Student: What surface does this minibinder cover on the virus protein phiCh1-VP90?

The target sequence is MSTDSHPESDIPRDPSAYRATLHFKSRFEDAFDDYNRHLDGEIVRRCITEGELTQQDYHTSLFESVIGGVTYRIVVNPRNGTCVSGFPVAIDWQTALDSGRWTRIQLKEIEEFLDAKPNPRQRY

The starting binder is GNIKFPGVSEKLIKRLDKEGEKLLKKLKKIIKKNKRKKAIKKGTKLFMKYAEKLGLNYNEIMVLFVFVVRYAEKDKMSDDDIDILFEVFAEII

Co-folded model of the target and the binder:
């Protein structure tokens, strides 16, 4: 059945349309807050280019892709063209172990991140 | 709406929708009463109190934020004020 939804026409799928915020850029380059995400620029680009648009609002859109059995979500603000944040949201353990993309240590770290809560004394 | 967030139960999604509206109403007051830098600091503190009270992980915090922004859009808040909400989120996520 044909759908009226046209995510591609409504939101850029070219990663160059989005700039990292200063905060997001620091996280990529310095790995300072939570290395357990194992997020990198290739994952970000793949989510934007190939990912499923799972939520689309004027200021907030979510791209989601499976990278070697790990599902990542990227948050963008399409109104101002920024890449806001990104993180893993799920592991398919069998696929991930078979993929060759991840070490077992990386997968355990990602699993730890999935259940982590922010440190309540970190910034305030 | 029929909103789907993988890894978050429907029950929690409905709760975060409700909490997002309450949180936005309080964040609006903070933004209205304070200069930008102070609004970000106070807003971050308040957002984190909600996240801690609800026991949220990072994905669930993202869901709460999506609802906060949706309510901000529904209330026709300015792009500048919504940018403050994004600065709050950036401090957390």
């Amino acid at each position: 059945m044909s759908t009226d939804s046209h995510p591609e026409s409504d939101i850029p799928r070219d990663p160059s349309a989005y700039r990292a915020t200063l905060h997001f850029k620091s996280r990529f380059e310095d790995a300072f807050d939570d290395y357990n995400r194992h997020l990198d620029g290739e994952i970000v680009r793949r989510c934007i280019t190939e990912g499923e648009l799972t939520q689309q609002d004027y200021h907030t859109s979510l791209f989601e892709s499976v990278i070697g059995g790990v599902t990542y979500r990227i948050v963008v603000n399409p109104r101002n063209g920024t890449c806001v944040s990104g993180f893993p949201v799920a592991i398919d353990w069998q696929t991930a172990l078979d993929s060759g993309r991840w070490t077992r240590i990386q997968l355990k770290e990602i699993e730890e991140f999935l259940d982590a809560k922010p440190n309540p004394r970190q910034r305030y | 709406g029929n909103i789907k967030f993988p890894g978050v139960s429907e029950k929690l999604i409905k709760r975060l929708d409700k909490e997002g509206e309450k949180l936005l109403k309080k964040l609006k007051k903070i933004i209205k009463k304070n200069k930008r830098k102070k609004a970000i600091k106070k807003g971050t503190k308040l957002f984190m109190k909600y996240a801690e009270k609800l026991g949220l992980n990072y994905n669930e915090i993202m869901v709460l934020f999506v609802f906060v922004v949706r309510y901000a859009e529904k209330d026709k808040m300015s792009d500048d004020d919504i940018d403050i909400l994004f600065e709050v989120f950036a401090e957390i996520i």

Tutor: It lies across several target strands, their neighboring loops and a helix near the C-terminus. Every structure here is modeled, and every effect on binding is an estimate that no experiment has tested.

Student: The first mutant combines P6K, Y58N and V69I. What happens?

Tutor: Binder Tyr58, on helix 3, rests against target Phe113, Ala116 and Pro118, while Pro6 and Val69 only graze the target. Predicted affinity falls, so the start remains the incumbent. Asn58 keeps only Phe113, suggesting that the lost ring matters, though the replacements aren't separated.

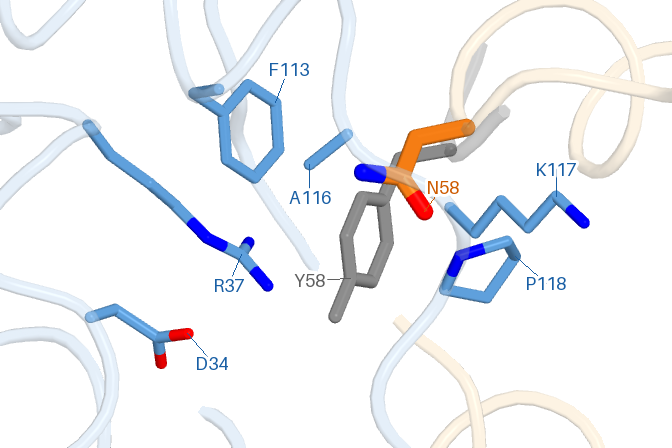
Y58N beside target Phe113, Ala116 and Pro118, with the old side chain gray, the new one orange and target residues blue. The close-ups each come from a single predicted structure, whose polar contacts are dashed; some don't hold up in repeat predictions, and the text doesn't count them.

Student: What about F5Y, R36K and F89V?

Tutor: Binder Phe5 touches target Leu62, binder Phe89 touches target Val84, and binder Arg36 has no lasting partner. This mutant is predicted to bind better and becomes the incumbent. Tyr5 keeps Leu62 and adds a hydrogen bond to target Gln55, which may outweigh the reduced packing of binder Val89.

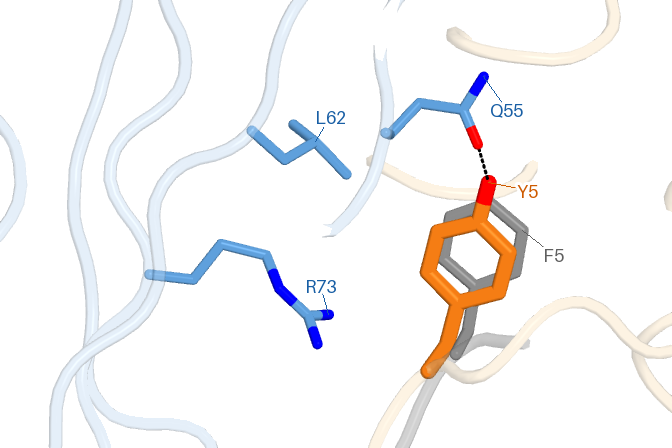
F5Y near target Gln55 and Leu62.

Student: And R70K with I93V?

Tutor: Binder Arg70 forms a salt bridge with target Asp57 and a hydrogen bond with Gln55. The binder's terminal Ile93 bonds through its backbone to target Arg37 and Ser85. The pair is predicted to diminish binding. Val93 preserves those bonds, but Lys70 finds no stable partner, so arginine's broader charged group probably matters.

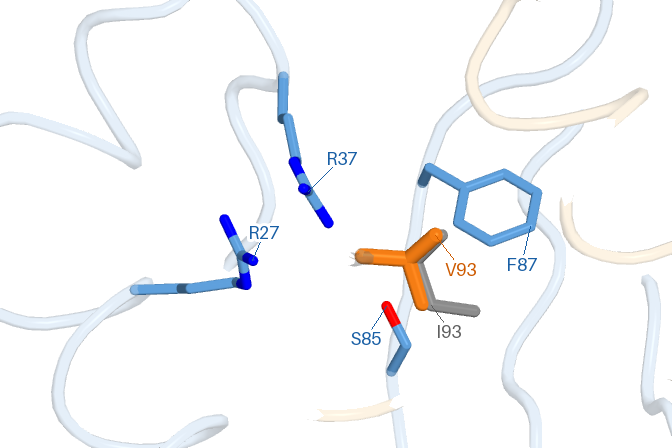
I93V near target Arg37 and Ser85.

Student: How do P6W, M48D and N57W fare?

Tutor: In the incumbent, Pro6 meets target Glu64 and Val89, Met48 meets target Pro118, and Asn57 bonds to the backbone of target Leu114. Predicted affinity falls sharply. Trp6 makes little contact, Asp48 shifts to target Pro120, and Trp57 touches Leu114 without the bond. Binder Tyr58 and Asn59 also lose packing, suggesting a wider disturbance.

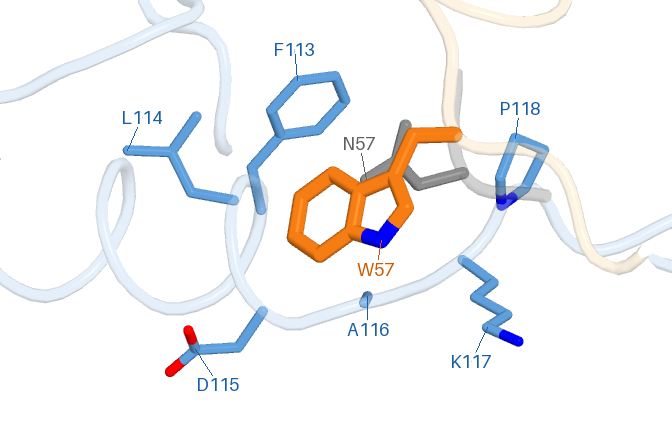
N57W beside target Leu114 and Asp115.

Student: What does P6K do alone?

Tutor: It replaces that same loop proline beside target Glu64 and Val89. Predicted affinity rises, giving a new incumbent. Lys6 lies against target Thr71 and Ala90, so its long, flexible chain may count more than its charge. The first mutant's setback therefore probably came from its other replacements.

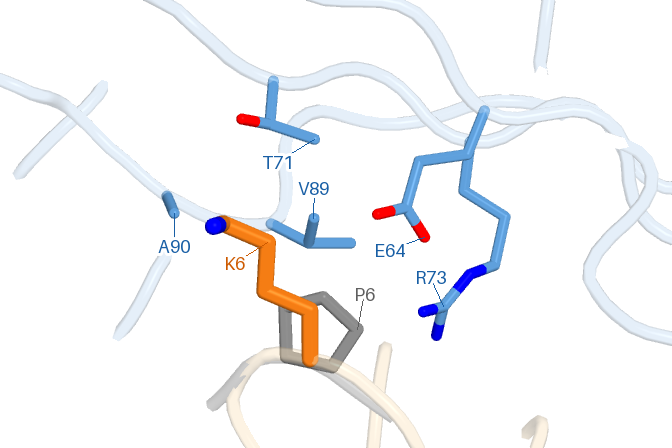
P6K among target Glu64, Thr71, Val89 and Ala90.

Student: What about E73Q with D83L?

Tutor: Binder Glu73 bonds to both the side chain and backbone of target His59, although it sits near the like-charged Asp57. Binder Asp83 pairs with target Arg79. The mutant is predicted to bind worse. Gln73 loses the backbone bond and Leu83 the salt bridge, apparently costing more than any relief from repulsion gains.

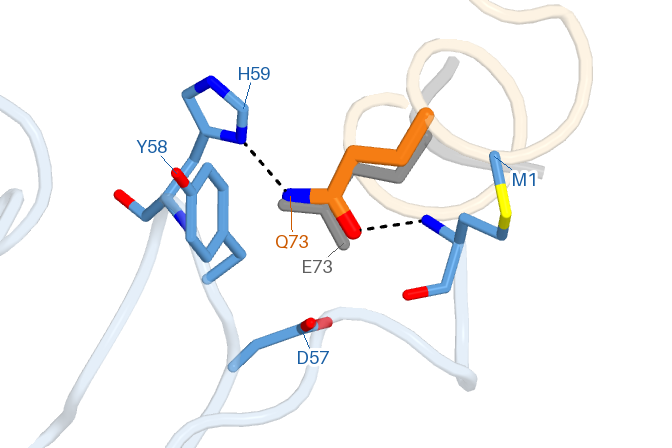
E73Q near target Asp57 and His59.

Student: And L56W, D83Q and F86L?

Tutor: Binder Leu56 skims target Lys117 and Pro118. On helix 4, Asp83 holds its salt bridge and Phe86 covers target His59, Asn77 and Val84. Predicted affinity falls steeply. Trp56 gains packing on Lys117 and Gln83 bonds to target Asn77 and Asn80, but the bridge disappears and Leu86 misses His59. Those losses plausibly dominate.

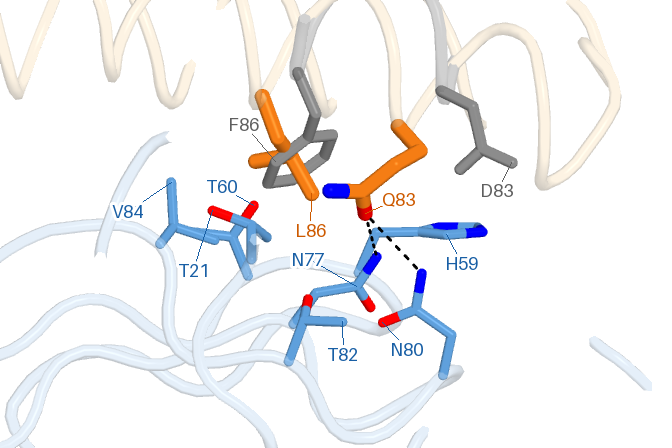
F86L and D83Q near target His59, Asn77, Asn80 and Val84.

Student: What follows from Y58W and E91T?

Tutor: Binder Tyr58 occupies its patch around target Pro118, here also bonding to target Arg123, while binder Glu91 makes only glancing contacts. The pair is predicted to diminish binding. Trp58 retains the packing without that bond, and Thr91 engages target His23 and Arg27. Losing tyrosine's hydroxyl may matter, but neither replacement is isolated.

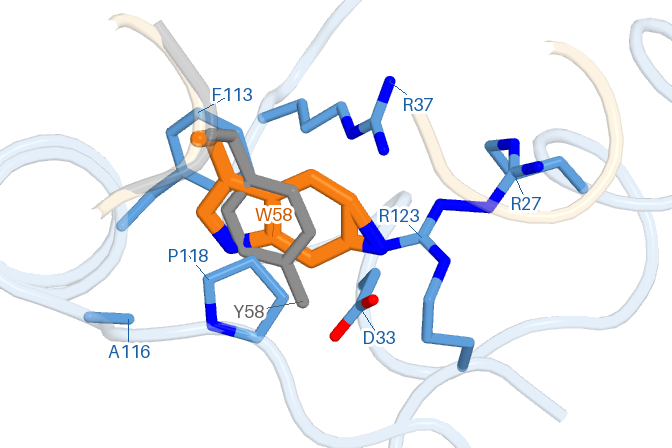
Y58W among target Phe113, Ala116, Pro118 and Arg123.

Student: How about V89Y and A90Q?

Tutor: On helix 4, binder Val89 scarcely reaches target Val84, and Ala90 touches and bonds to target His23. Together the replacements are predicted to boost binding, and this mutant becomes the incumbent. Tyr89 lies against target Val84 and Ser85, while Gln90 trades His23 for hydrogen bonds to target Thr21 and the Val84 backbone. The larger side chains probably fit this stretch of strand more fully.

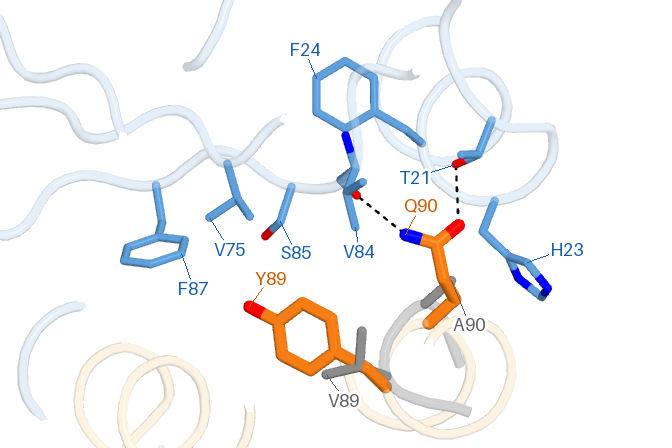
A90Q and V89Y near target Thr21, His23, Val84 and Ser85.

Student: What if F65Y and F86Y each add a hydroxyl?

Tutor: Binder Phe65 brushes target Thr60, and Phe86 nestles among target His59, Thr60, Asn77 and Val84. The mutant is predicted to bind far worse. Tyr65 bonds to target Asp57 and Tyr86 to Asn77, but Tyr86 leaves His59, and binder Asp79, Tyr89 and Gln90 lose interactions. The new bonds may come at the expense of helix 4's fit.

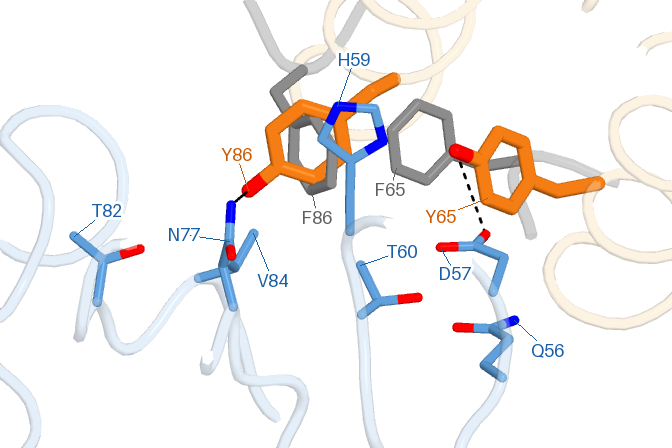
F86Y and F65Y near target Asp57, His59, Thr60 and Asn77.

Student: And F65V with F86Y?

Tutor: These replace the same rings near target Thr60. Again predicted affinity falls greatly, and the binder's placement is too uncertain for its contacts to be read. The shared F86Y is a suspect, although position 65 changes both times.

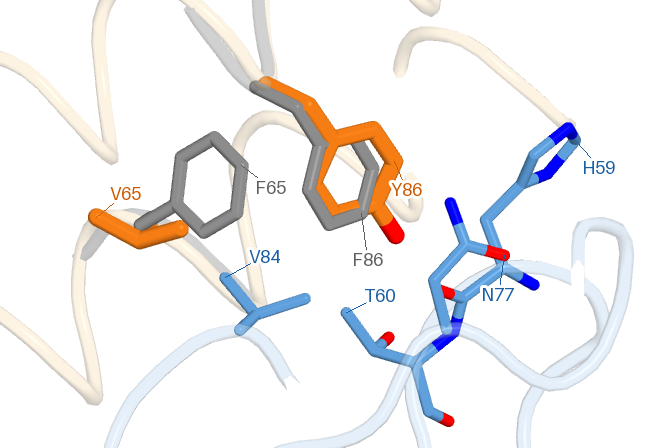
F86Y and F65V, laid onto the incumbent's pose, near target His59, Thr60, Asn77 and Val84.

Student: What does Y58H do?

Tutor: Binder Tyr58 now spans target Phe113, Ala116, Lys117 and Pro118, with a backbone-to-backbone bond to Ala116. Predicted affinity falls. His58 retains only Phe113, so the smaller, more polar ring seems unable to cover this patch.

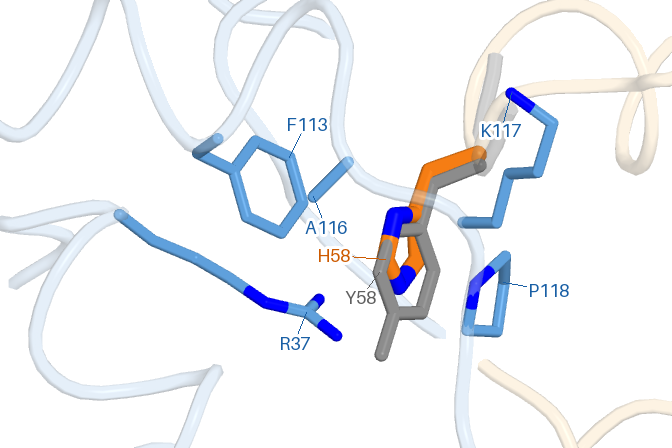
Y58H beside target Phe113, Ala116, Lys117 and Pro118.

Student: And M62S with I92V?

Tutor: Binder Met62 lies on target Leu62, Arg73 and Phe87, and binder Ile92 on target Pro118. Predicted affinity is essentially unchanged, so the incumbent stays. Ser62 keeps Phe87 and bonds to Arg73, while binder Val66 picks up Leu62. That may offset the lost packing, including Val92's looser contact.

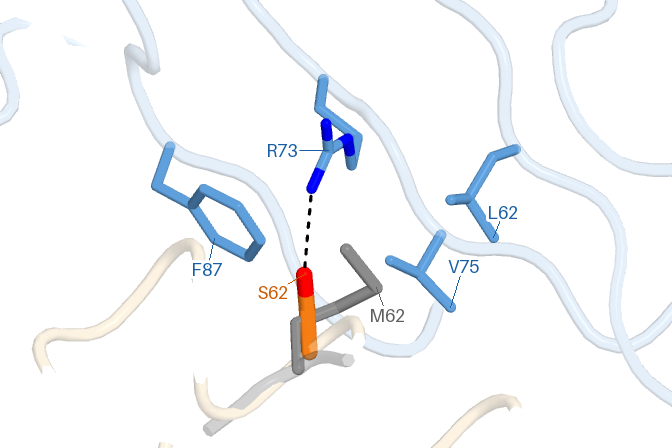
M62S near target Leu62, Arg73 and Phe87.

Student: What about I61L, E73F and D83L?

Tutor: Binder Ile61 touches target Pro118, while Glu73 and Asp83 hold target His59 and Arg79, respectively. The combination is predicted to diminish binding severely. Leu61 keeps its contact, and Phe73 leans on target Tyr58 and His59, but the hydrogen bonds and salt bridge vanish. Nonpolar contact seems a poor substitute here.

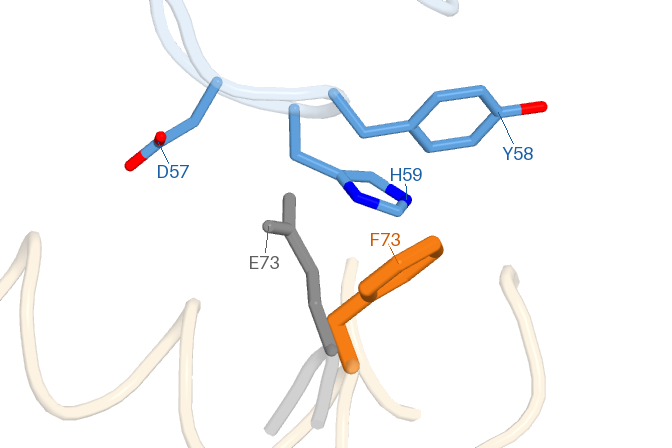
E73F near target Asp57, Tyr58 and His59.

Student: How does I82F fare?

Tutor: Binder Ile82 sits against target His59. Predicted affinity holds about level, and the incumbent is kept. Phe82 still touches His59, while binder Asp79 loses its bond there and Asp83 its salt bridge. Binder Tyr89 gains a bond to target Ser85, but the contacts don't clearly explain the even result.

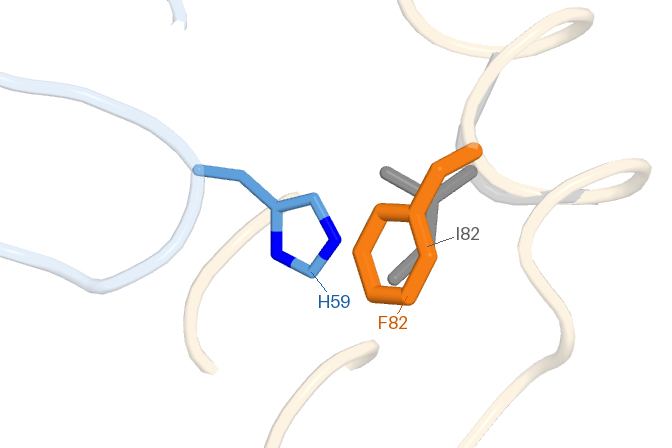
I82F beside target His59.

Student: And N57Y, Y58L and V66Q?

Tutor: Binder Asn57 and Tyr58 hold the target stretch from Phe113 to Pro118, while binder Val66 grazes target Gln55, Asp57 and Thr60. This mutant is predicted to bind much worse. No reliable arrangement of the complex emerges, so a disrupted hold on that stretch is only a guess.

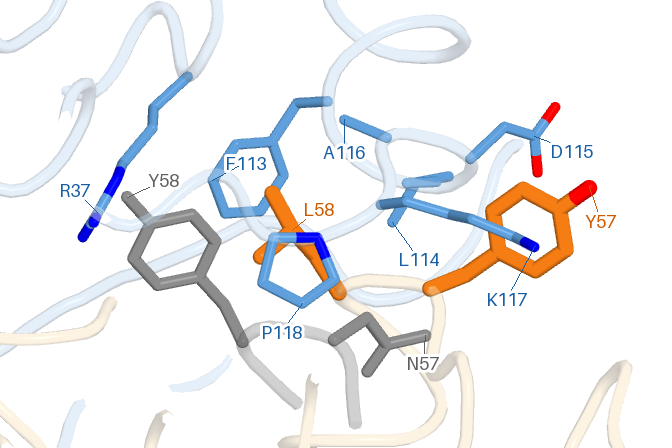
Y58L and N57Y with target Phe113, Leu114, Ala116 and Pro118.

Student: What of L56V, R70Y and D83H?

Tutor: Binder Leu56 makes marginal contact, whereas Arg70 and Asp83 pair with target Asp57 and Arg79. Predicted affinity falls a long way. Val56 stays marginal, Tyr70 hardly reaches Asp57, and His83 has no consistent partner. Removing both salt bridges is the likely cause.

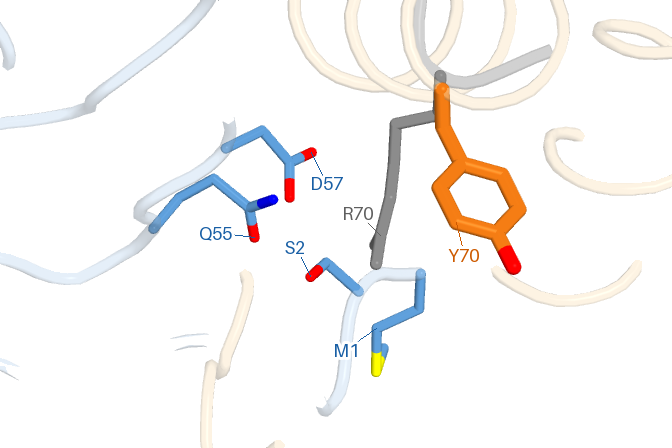
R70Y near target Gln55 and Asp57.

Student: And M62W?

Tutor: Binder Met62 faces the target's strands at Leu62, Arg73 and Phe87. Its replacement is predicted to diminish binding greatly. Trp62 gains target Thr60 and Val75 but leaves Arg73, and binder Tyr5 and Lys6 lose packing. Since serine is tolerated alongside I92V, excess bulk is probably the problem.

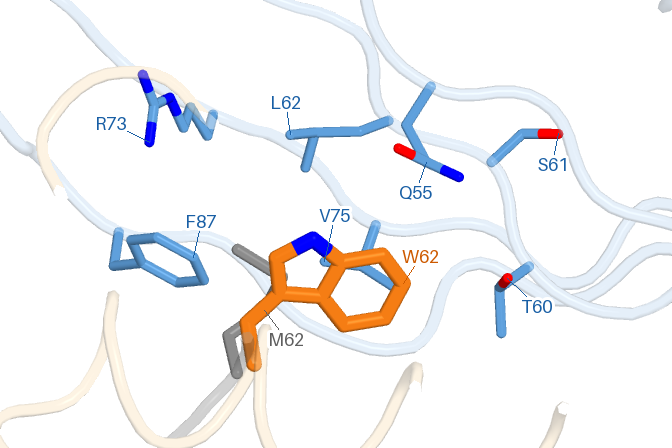
M62W among target Thr60, Leu62, Arg73, Val75 and Phe87.

Student: Which design comes out best overall?

Tutor: The one carrying F5Y, P6K, R36K, F89Y (by way of valine) and A90Q. It is predicted to bind far better than the start, with a confidently modeled interface.

Its sequence is GNIKYKGVSEKLIKRLDKEGEKLLKKLKKIIKKNKKKKAIKKGTKLFMKYAEKLGLNYNEIMVLFVFVVRYAEKDKMSDDDIDILFEVYQEII

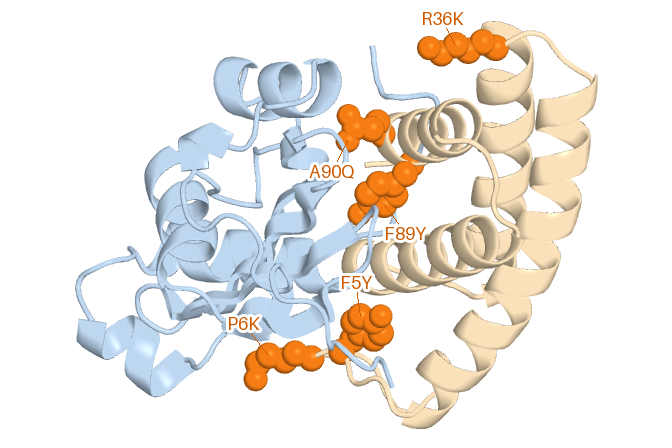
The final complex, with the target pale blue, the binder pale orange and side chains that differ from the start as orange spheres.

Student: So what does this target want from a binder?

Tutor: The predictions favor binder Tyr58 across target Phe113 to Pro118, with Asn57 bonding to the backbone alongside, and binder Phe86 against target His59 and Val84. They favor matched polar partners too: binder Arg70, Glu73 and Asp83 facing target Asp57, His59 and Arg79, respectively. In the binder's opening loop, Lys6 is predicted to help by itself. Its Tyr5, Tyr89 and Gln90 add packing or hydrogen bonds, though their support comes only from combined replacements.

The predictions argue against shrinking binder Tyr58 or putting tryptophan at binder position 62. With less certainty about individual causes, they also disfavor leucine or tyrosine at position 86, lysine at position 70, and exchanging those charged partners for neutral side chains.